Student: The target is an anti-sigma factor antagonist: MEIEHRKDVKADIMTVKGRMDAITTAEFDKKIEEIIQQKGNTIIVDFSGLDYISSAGLRSILSASKKLKGKGGTIILTALKDVVRDVFEISGFSSILTIHESVEKALVEI
The starting nanobody is: QVQLQESGGGLVQPGGSLRLSCAASGTISSISVLGWYRQAPGKERELVASIFRKSLIDYAESVEGRFTISRDNVKNTLYLQMNSLKPEDTAMYYCRDDLEESWGQGTQVTVSS
Where is the site?

Tutor: Numbering each chain sequentially, it spans the target's helical residues Ser55, Ala56, Leu58, Arg59, Leu62, Lys66, Val87, Ser91, Phe93 and Ile96, and loop residues Asp21 to Ile23, Ile53, Ser54 and Gly92. All structures and outcomes here are computed, not measured.

Student: The starting nanobody has no reliable placement, so no contacts to go on. What do the swaps Ile31Leu and Val33Ile in CDR1 and Glu101Asp in CDR3 do?

Tutor: They are predicted to improve binding, making this the current lead. Leu31 rests against target Gly92, Phe93 and Ile96, Ile33 meets target Ser55, Leu58, Arg59 and Phe93, and Asp101 forms a salt bridge with target Lys66. Hydrophobic fit and charge pairing probably anchor it, though no single swap can be credited.

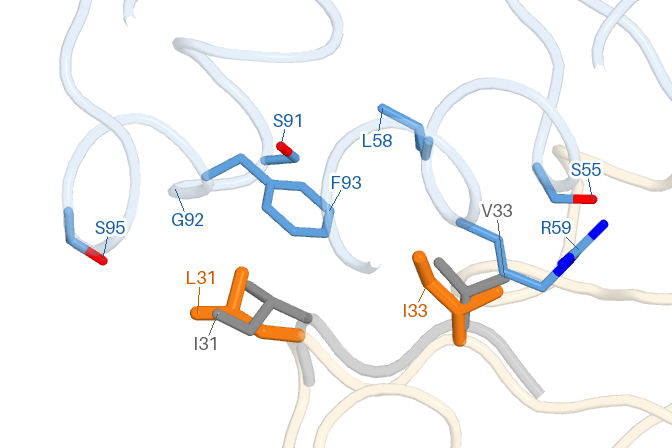
Val33Ile and Ile31Leu near target Leu58 and Phe93, with old side chains gray, new ones orange and target residues blue. Here and below, any dashes link polar atoms that lie close in one sampled model; the text follows the consensus of the predictions, so the two can differ.

Student: Next come Leu31Ile, Phe52Pro, Leu99Val and Glu100Arg. On the target, Phe52 touches Leu58, Ser91 and Phe93, Leu99 meets Leu62 and Lys66, and Glu100 grazes Lys66.

Tutor: The modelled interaction gets much weaker, with no dependable pose. Proline removes an aromatic ring and may distort CDR2, but any of these swaps could contribute.

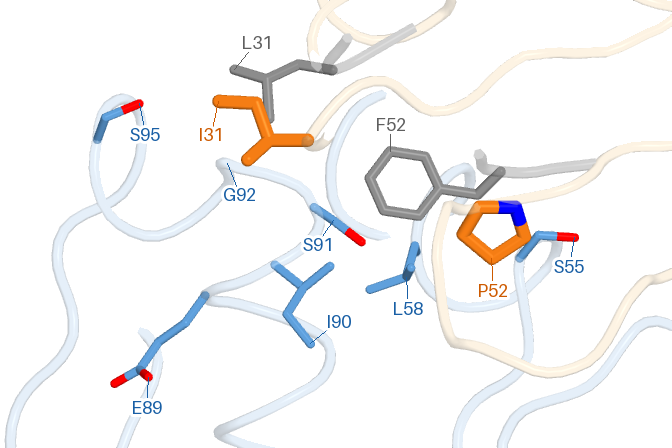
Phe52Pro and Leu31Ile near target Leu58, Ser91 and Gly92.

Student: Back on the current lead, what about Phe52His, Ile57Leu, Leu99Phe and Glu100Val? Ile57 only brushes target Ser55.

Tutor: This is a better predicted binder, and all four stay. His52 hydrogen-bonds to the backbone of target Ser91, while Phe99 keeps the target Leu62 contact and backbone bond to Lys66. Leu57 and Val100 remain peripheral. Binder Arg53 also gains a bond to target Ile90's backbone, so new polar contacts may explain the gain.

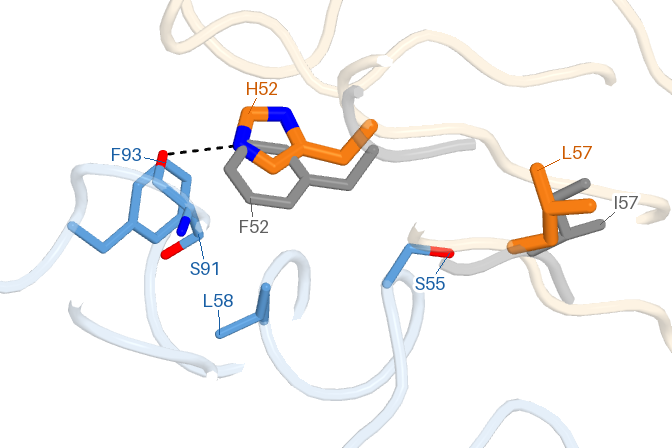
Phe52His and Ile57Leu near target Ser55, Ser91 and Phe93.

Student: And Asp58Glu alone? Asp58 lies against target Asp21, Ala22, Ser54 and Ala56, hydrogen-bonding to Ala22, Ser54 and Ser55.

Tutor: It is predicted to impair binding. Glu58 gains a bond to target Ala56, but binder positions 50, 56 and 58 lose their backbone bonds to target Ser55. The longer side chain probably nudges this stretch out of alignment.

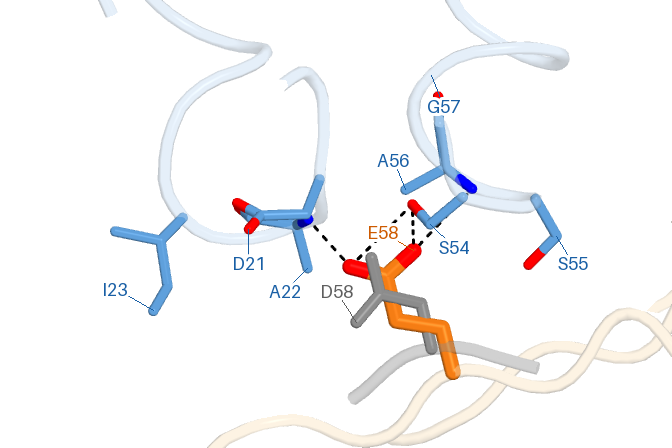
Asp58Glu near target Asp21, Ala22, Ser54 and Ser55.

Student: How do Leu31Ile, Ile33Met and Leu56Ile fare? Leu31 and Ile33 share target Phe93; Leu56 touches target Val87 and Ser91, besides its bond to Ser55.

Tutor: They are predicted to weaken binding greatly, and the placement becomes uncertain. All three stay hydrophobic, which suggests that shape matters too.

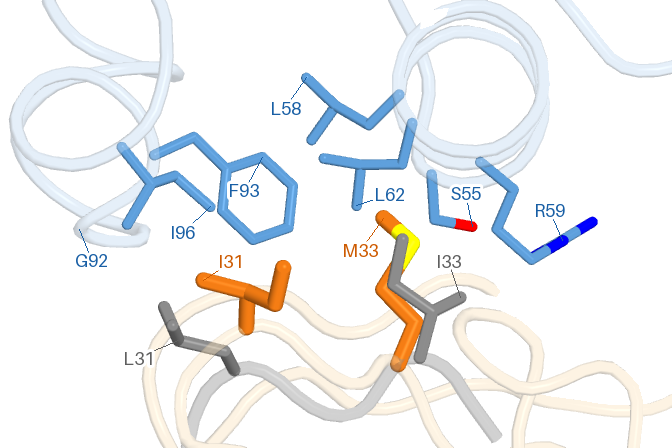
Ile33Met and Leu31Ile near target Leu58, Arg59 and Phe93.

Student: Another round has Arg53Asn, Leu57Ile, Phe99Leu and Asp101Glu. On the target, Arg53 bonds to the Ile90 and Ser91 backbones, Leu57 skims Ser54 and Ser55, Phe99 meets Leu62, and Asp101 pairs with Lys66.

Tutor: That is a poorer predicted binder. Asn53 keeps only the Ile90 bond, Leu99 preserves its position's contacts, and Glu101 touches Lys66 without a salt bridge. Losing that bridge is one plausible cause.

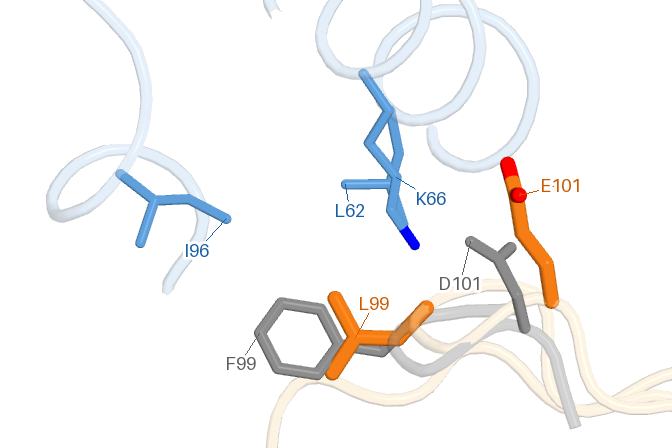
Phe99Leu and Asp101Glu near target Leu62 and Lys66.

Student: What if those same Arg53 and Leu57 positions get Arg53Lys and Leu57Tyr?

Tutor: The modelled interaction gets stronger, and this becomes the current lead. Lys53 touches target Ser91 without arginine's hydrogen bonds, Tyr57 remains marginal, and binder Leu56 loses its bond to target Ser55. The contacts don't explain the gain.

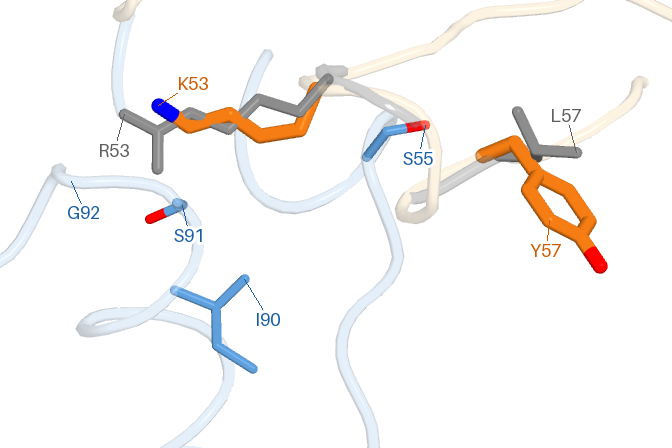
Arg53Lys and Leu57Tyr near target Ser55, Ile90 and Ser91.

Student: Consider Leu31Glu, Ile33Leu, Tyr57Glu and Asp101Gly. The old residues touch target Phe93, graze Ser54 and Ser55, and pair with Lys66.

Tutor: Predicted binding is far weaker, with no trustworthy pose. Likely culprits are a charge facing the hydrophobic patch and a glycine that cannot form the salt bridge.

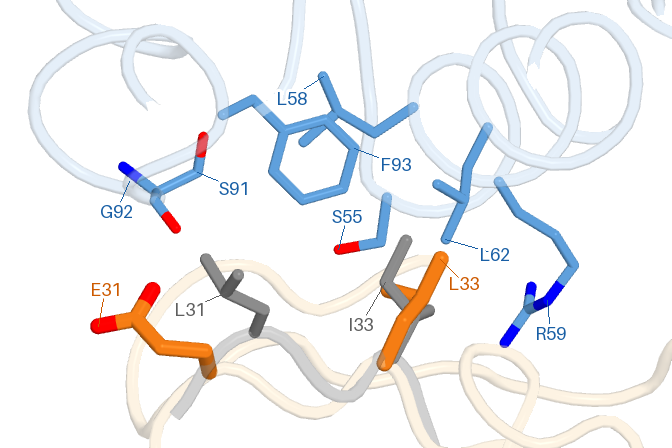
Ile33Leu and Leu31Glu near target Leu58, Gly92 and Phe93.

Student: What of Lys53Ser, where the lysine leans on target Ser91?

Tutor: It is predicted to strengthen binding and is carried forward. Ser53 has no lasting target contact, but binder Leu56 shifts from target Ser91 onto Ser54, Ser55 and Leu58. A small residue may let the loop settle, or remove an unhelpful charge.

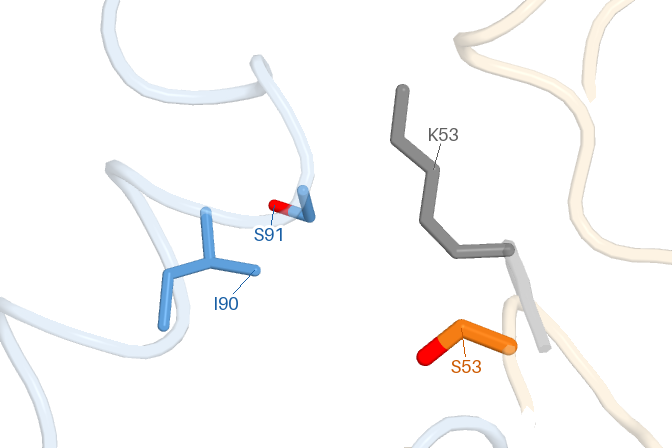
Lys53Ser near target Ile90 and Ser91.

Student: Then Leu31Ile, Asp58Glu, Asp98Glu and Phe99Ile? Asp98 lies against target Arg59 and makes a backbone bond to Lys66; the others still meet target Phe93, Ser54 and Leu62, respectively.

Tutor: This is a much poorer predicted binder that cannot be placed reliably. Asp58Glu was unfavorable alone, so it probably contributes.

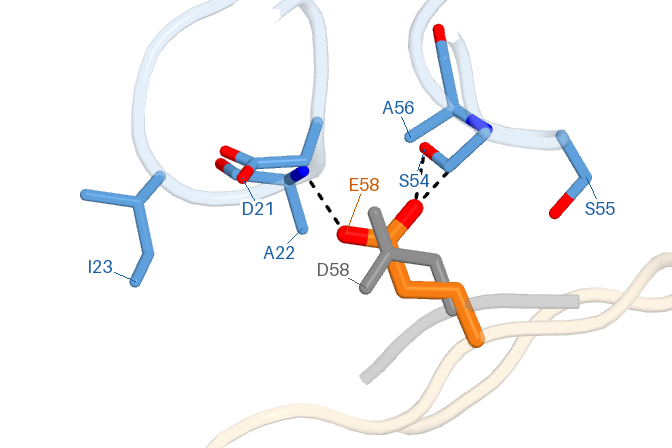
Asp58Glu beside target Ala22, Ser54 and Ala56.

Student: What happens with Ile33Thr, Leu56Ile, Tyr57Phe and Phe99Tyr? On the target, Ile33 covers Leu58, Arg59 and Phe93, Leu56 reaches Leu58 and Val87, Tyr57 grazes Ser55, and Phe99 meets Leu62.

Tutor: The modelled interaction weakens sharply. Thr33 merely brushes target Ser55, Ile56 moves toward target Ile90 and Ser91, and Tyr99 loses Leu62. Binder Leu31 also loses Phe93, so eroded hydrophobic contact seems responsible.

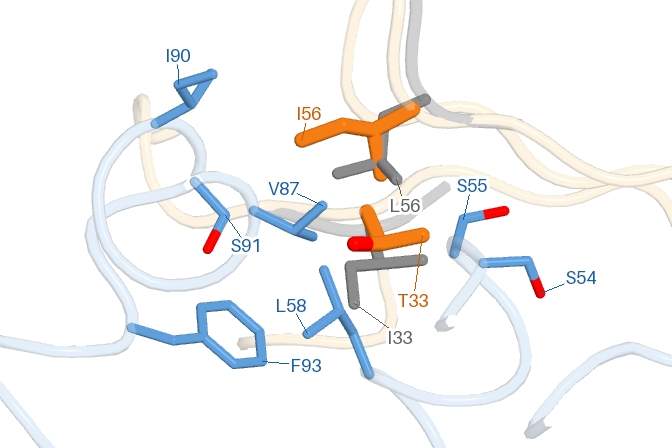
Leu56Ile and Ile33Thr near target Leu58, Val87 and Phe93.

Student: And Asp101Lys by itself, at the salt bridge with target Lys66?

Tutor: It is predicted to impair binding severely. Lys101 still touches Lys66, but the bridge is gone, as is binder Asp98's backbone bond to that lysine. Repulsion probably replaces attraction.

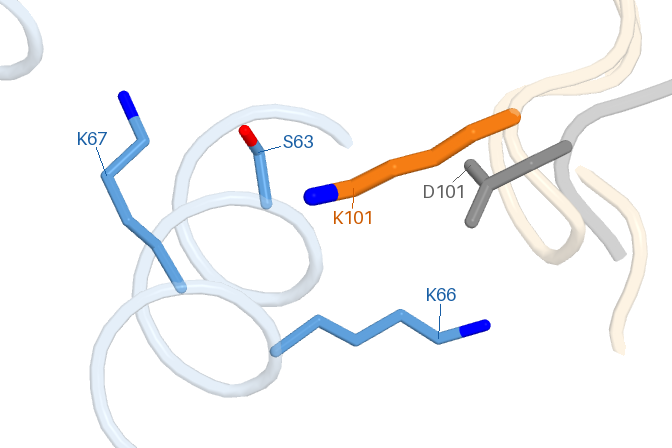
Asp101Lys near target Ser63, Lys66 and Lys67.

Student: How about Leu31Val, Tyr57Trp and Asp98Gln, where the old residues adjoin target Phe93, Ser55 and Arg59, respectively?

Tutor: The result is a far poorer predicted binder with no settled pose. Valine may be too short for the patch, and glutamine removes a negative charge near Arg59, but the effects can't be separated.

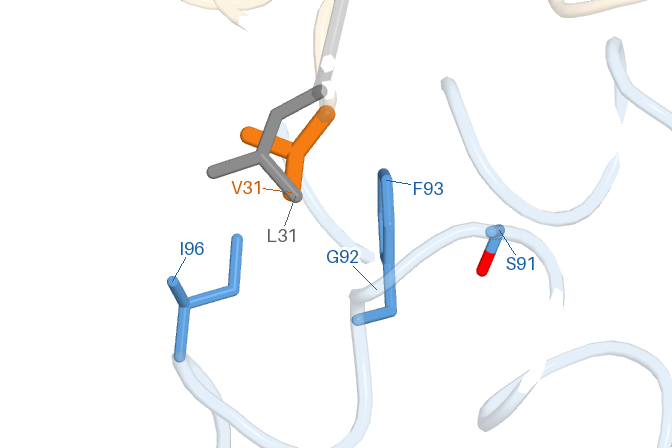
Leu31Val near target Gly92, Phe93 and Ile96.

Student: Take Ile51Val, Tyr57Phe and Asp101Asn. Ile51 and Tyr57 hardly reach target Ser55, while Asp101 pairs with target Lys66.

Tutor: They are predicted to weaken binding markedly. Val51 and Phe57 stay marginal, Asn101 only grazes Lys66, and binder Ser50 and Glu61 lose target Ala56 and Ile23, respectively. The missing charge is again a likely cause.

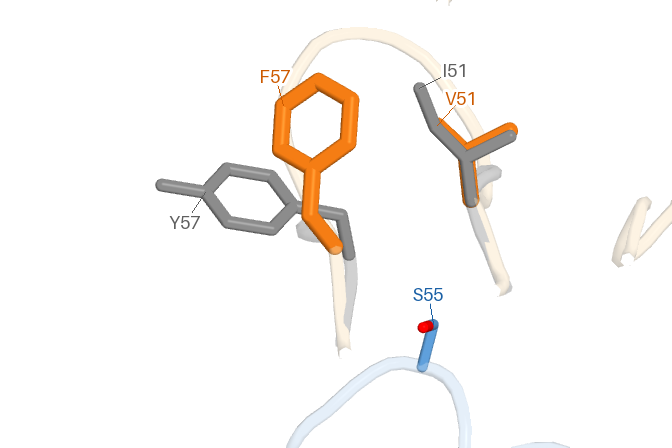
Tyr57Phe and Ile51Val near target Ser55.

Student: What do Leu31Phe, Tyr57Ile and Val100Glu give? Leu31 sits on target Gly92, Phe93 and Ile96; the others lightly touch target Ser55 and Lys66, respectively.

Tutor: A much weaker modelled interaction. Phe31 keeps the same partners, but Glu100 has no steady contact, and binder Leu56 leaves target Ser54, Ser55 and Leu58. The bulkier ring may tilt the nanobody.

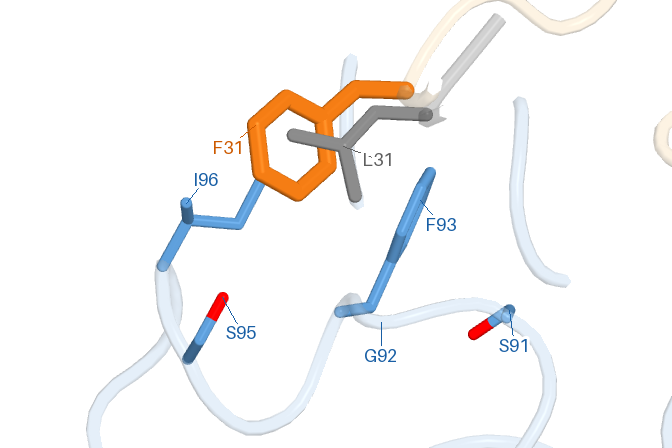
Leu31Phe near target Gly92, Phe93 and Ile96.

Student: And Leu31Ile with Asp98Glu, at that same patch and at target Arg59 and Lys66?

Tutor: The pair is predicted to impair binding. Both keep their contacts, but binder Arg96 now lies close to target Arg59. That repulsion, or a subtly poorer fit, may be the cost.

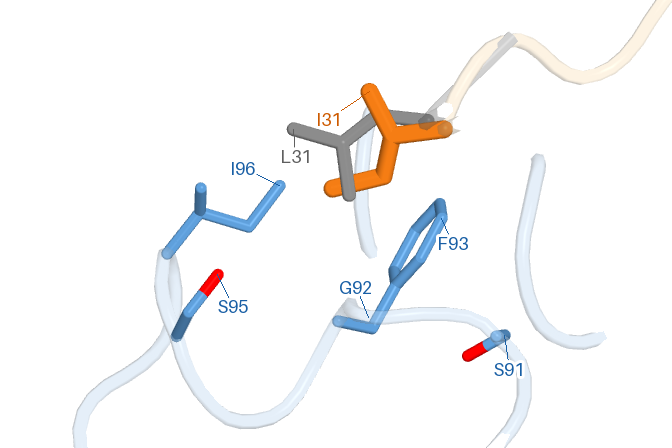
Leu31Ile near target Gly92, Phe93 and Ile96.

Student: Which design is best overall?

Tutor: The current lead after Lys53Ser, a far better predicted binder than the start. It carries Ile31Leu, Val33Ile, Phe52His, Arg53Ser, Ile57Tyr, Leu99Phe, Glu100Val and Glu101Asp: QVQLQESGGGLVQPGGSLRLSCAASGTISSLSILGWYRQAPGKERELVASIHSKSLYDYAESVEGRFTISRDNVKNTLYLQMNSLKPEDTAMYYCRDDFVDSWGQGTQVTVSS

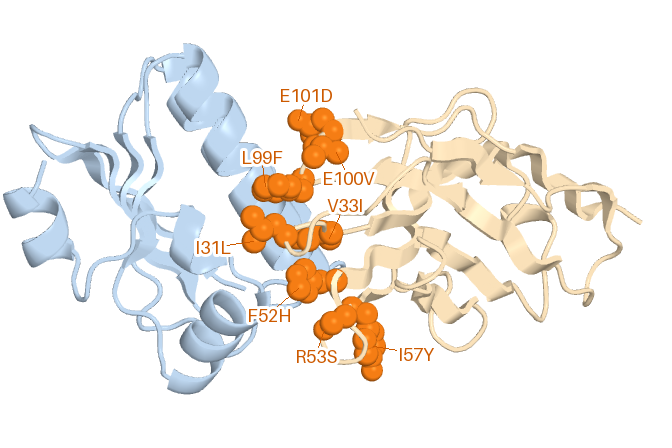
The final complex, with the target pale blue, the binder pale orange and side chains that differ from the start as orange spheres.

Student: So what does this target want?

Tutor: The predictions favor well-fitting hydrophobic side chains: Leu31 and Ile33 around target Phe93, Leu56 against target Leu58 and Val87, and Phe99 on target Leu62. Around them they favor His52 bonding to target Ser91, a short Asp58 by target Ala22 and Ser54, Asp98 beside target Arg59, and Asp101 paired with target Lys66. Binder position 53 does better with serine than lysine.

Single swaps argue against lengthening Asp58 or making position 101 positive. Combined swaps suggest, less certainly, avoiding a neutral residue at 101, a polar one at 33, or replacing Leu31, even with isoleucine.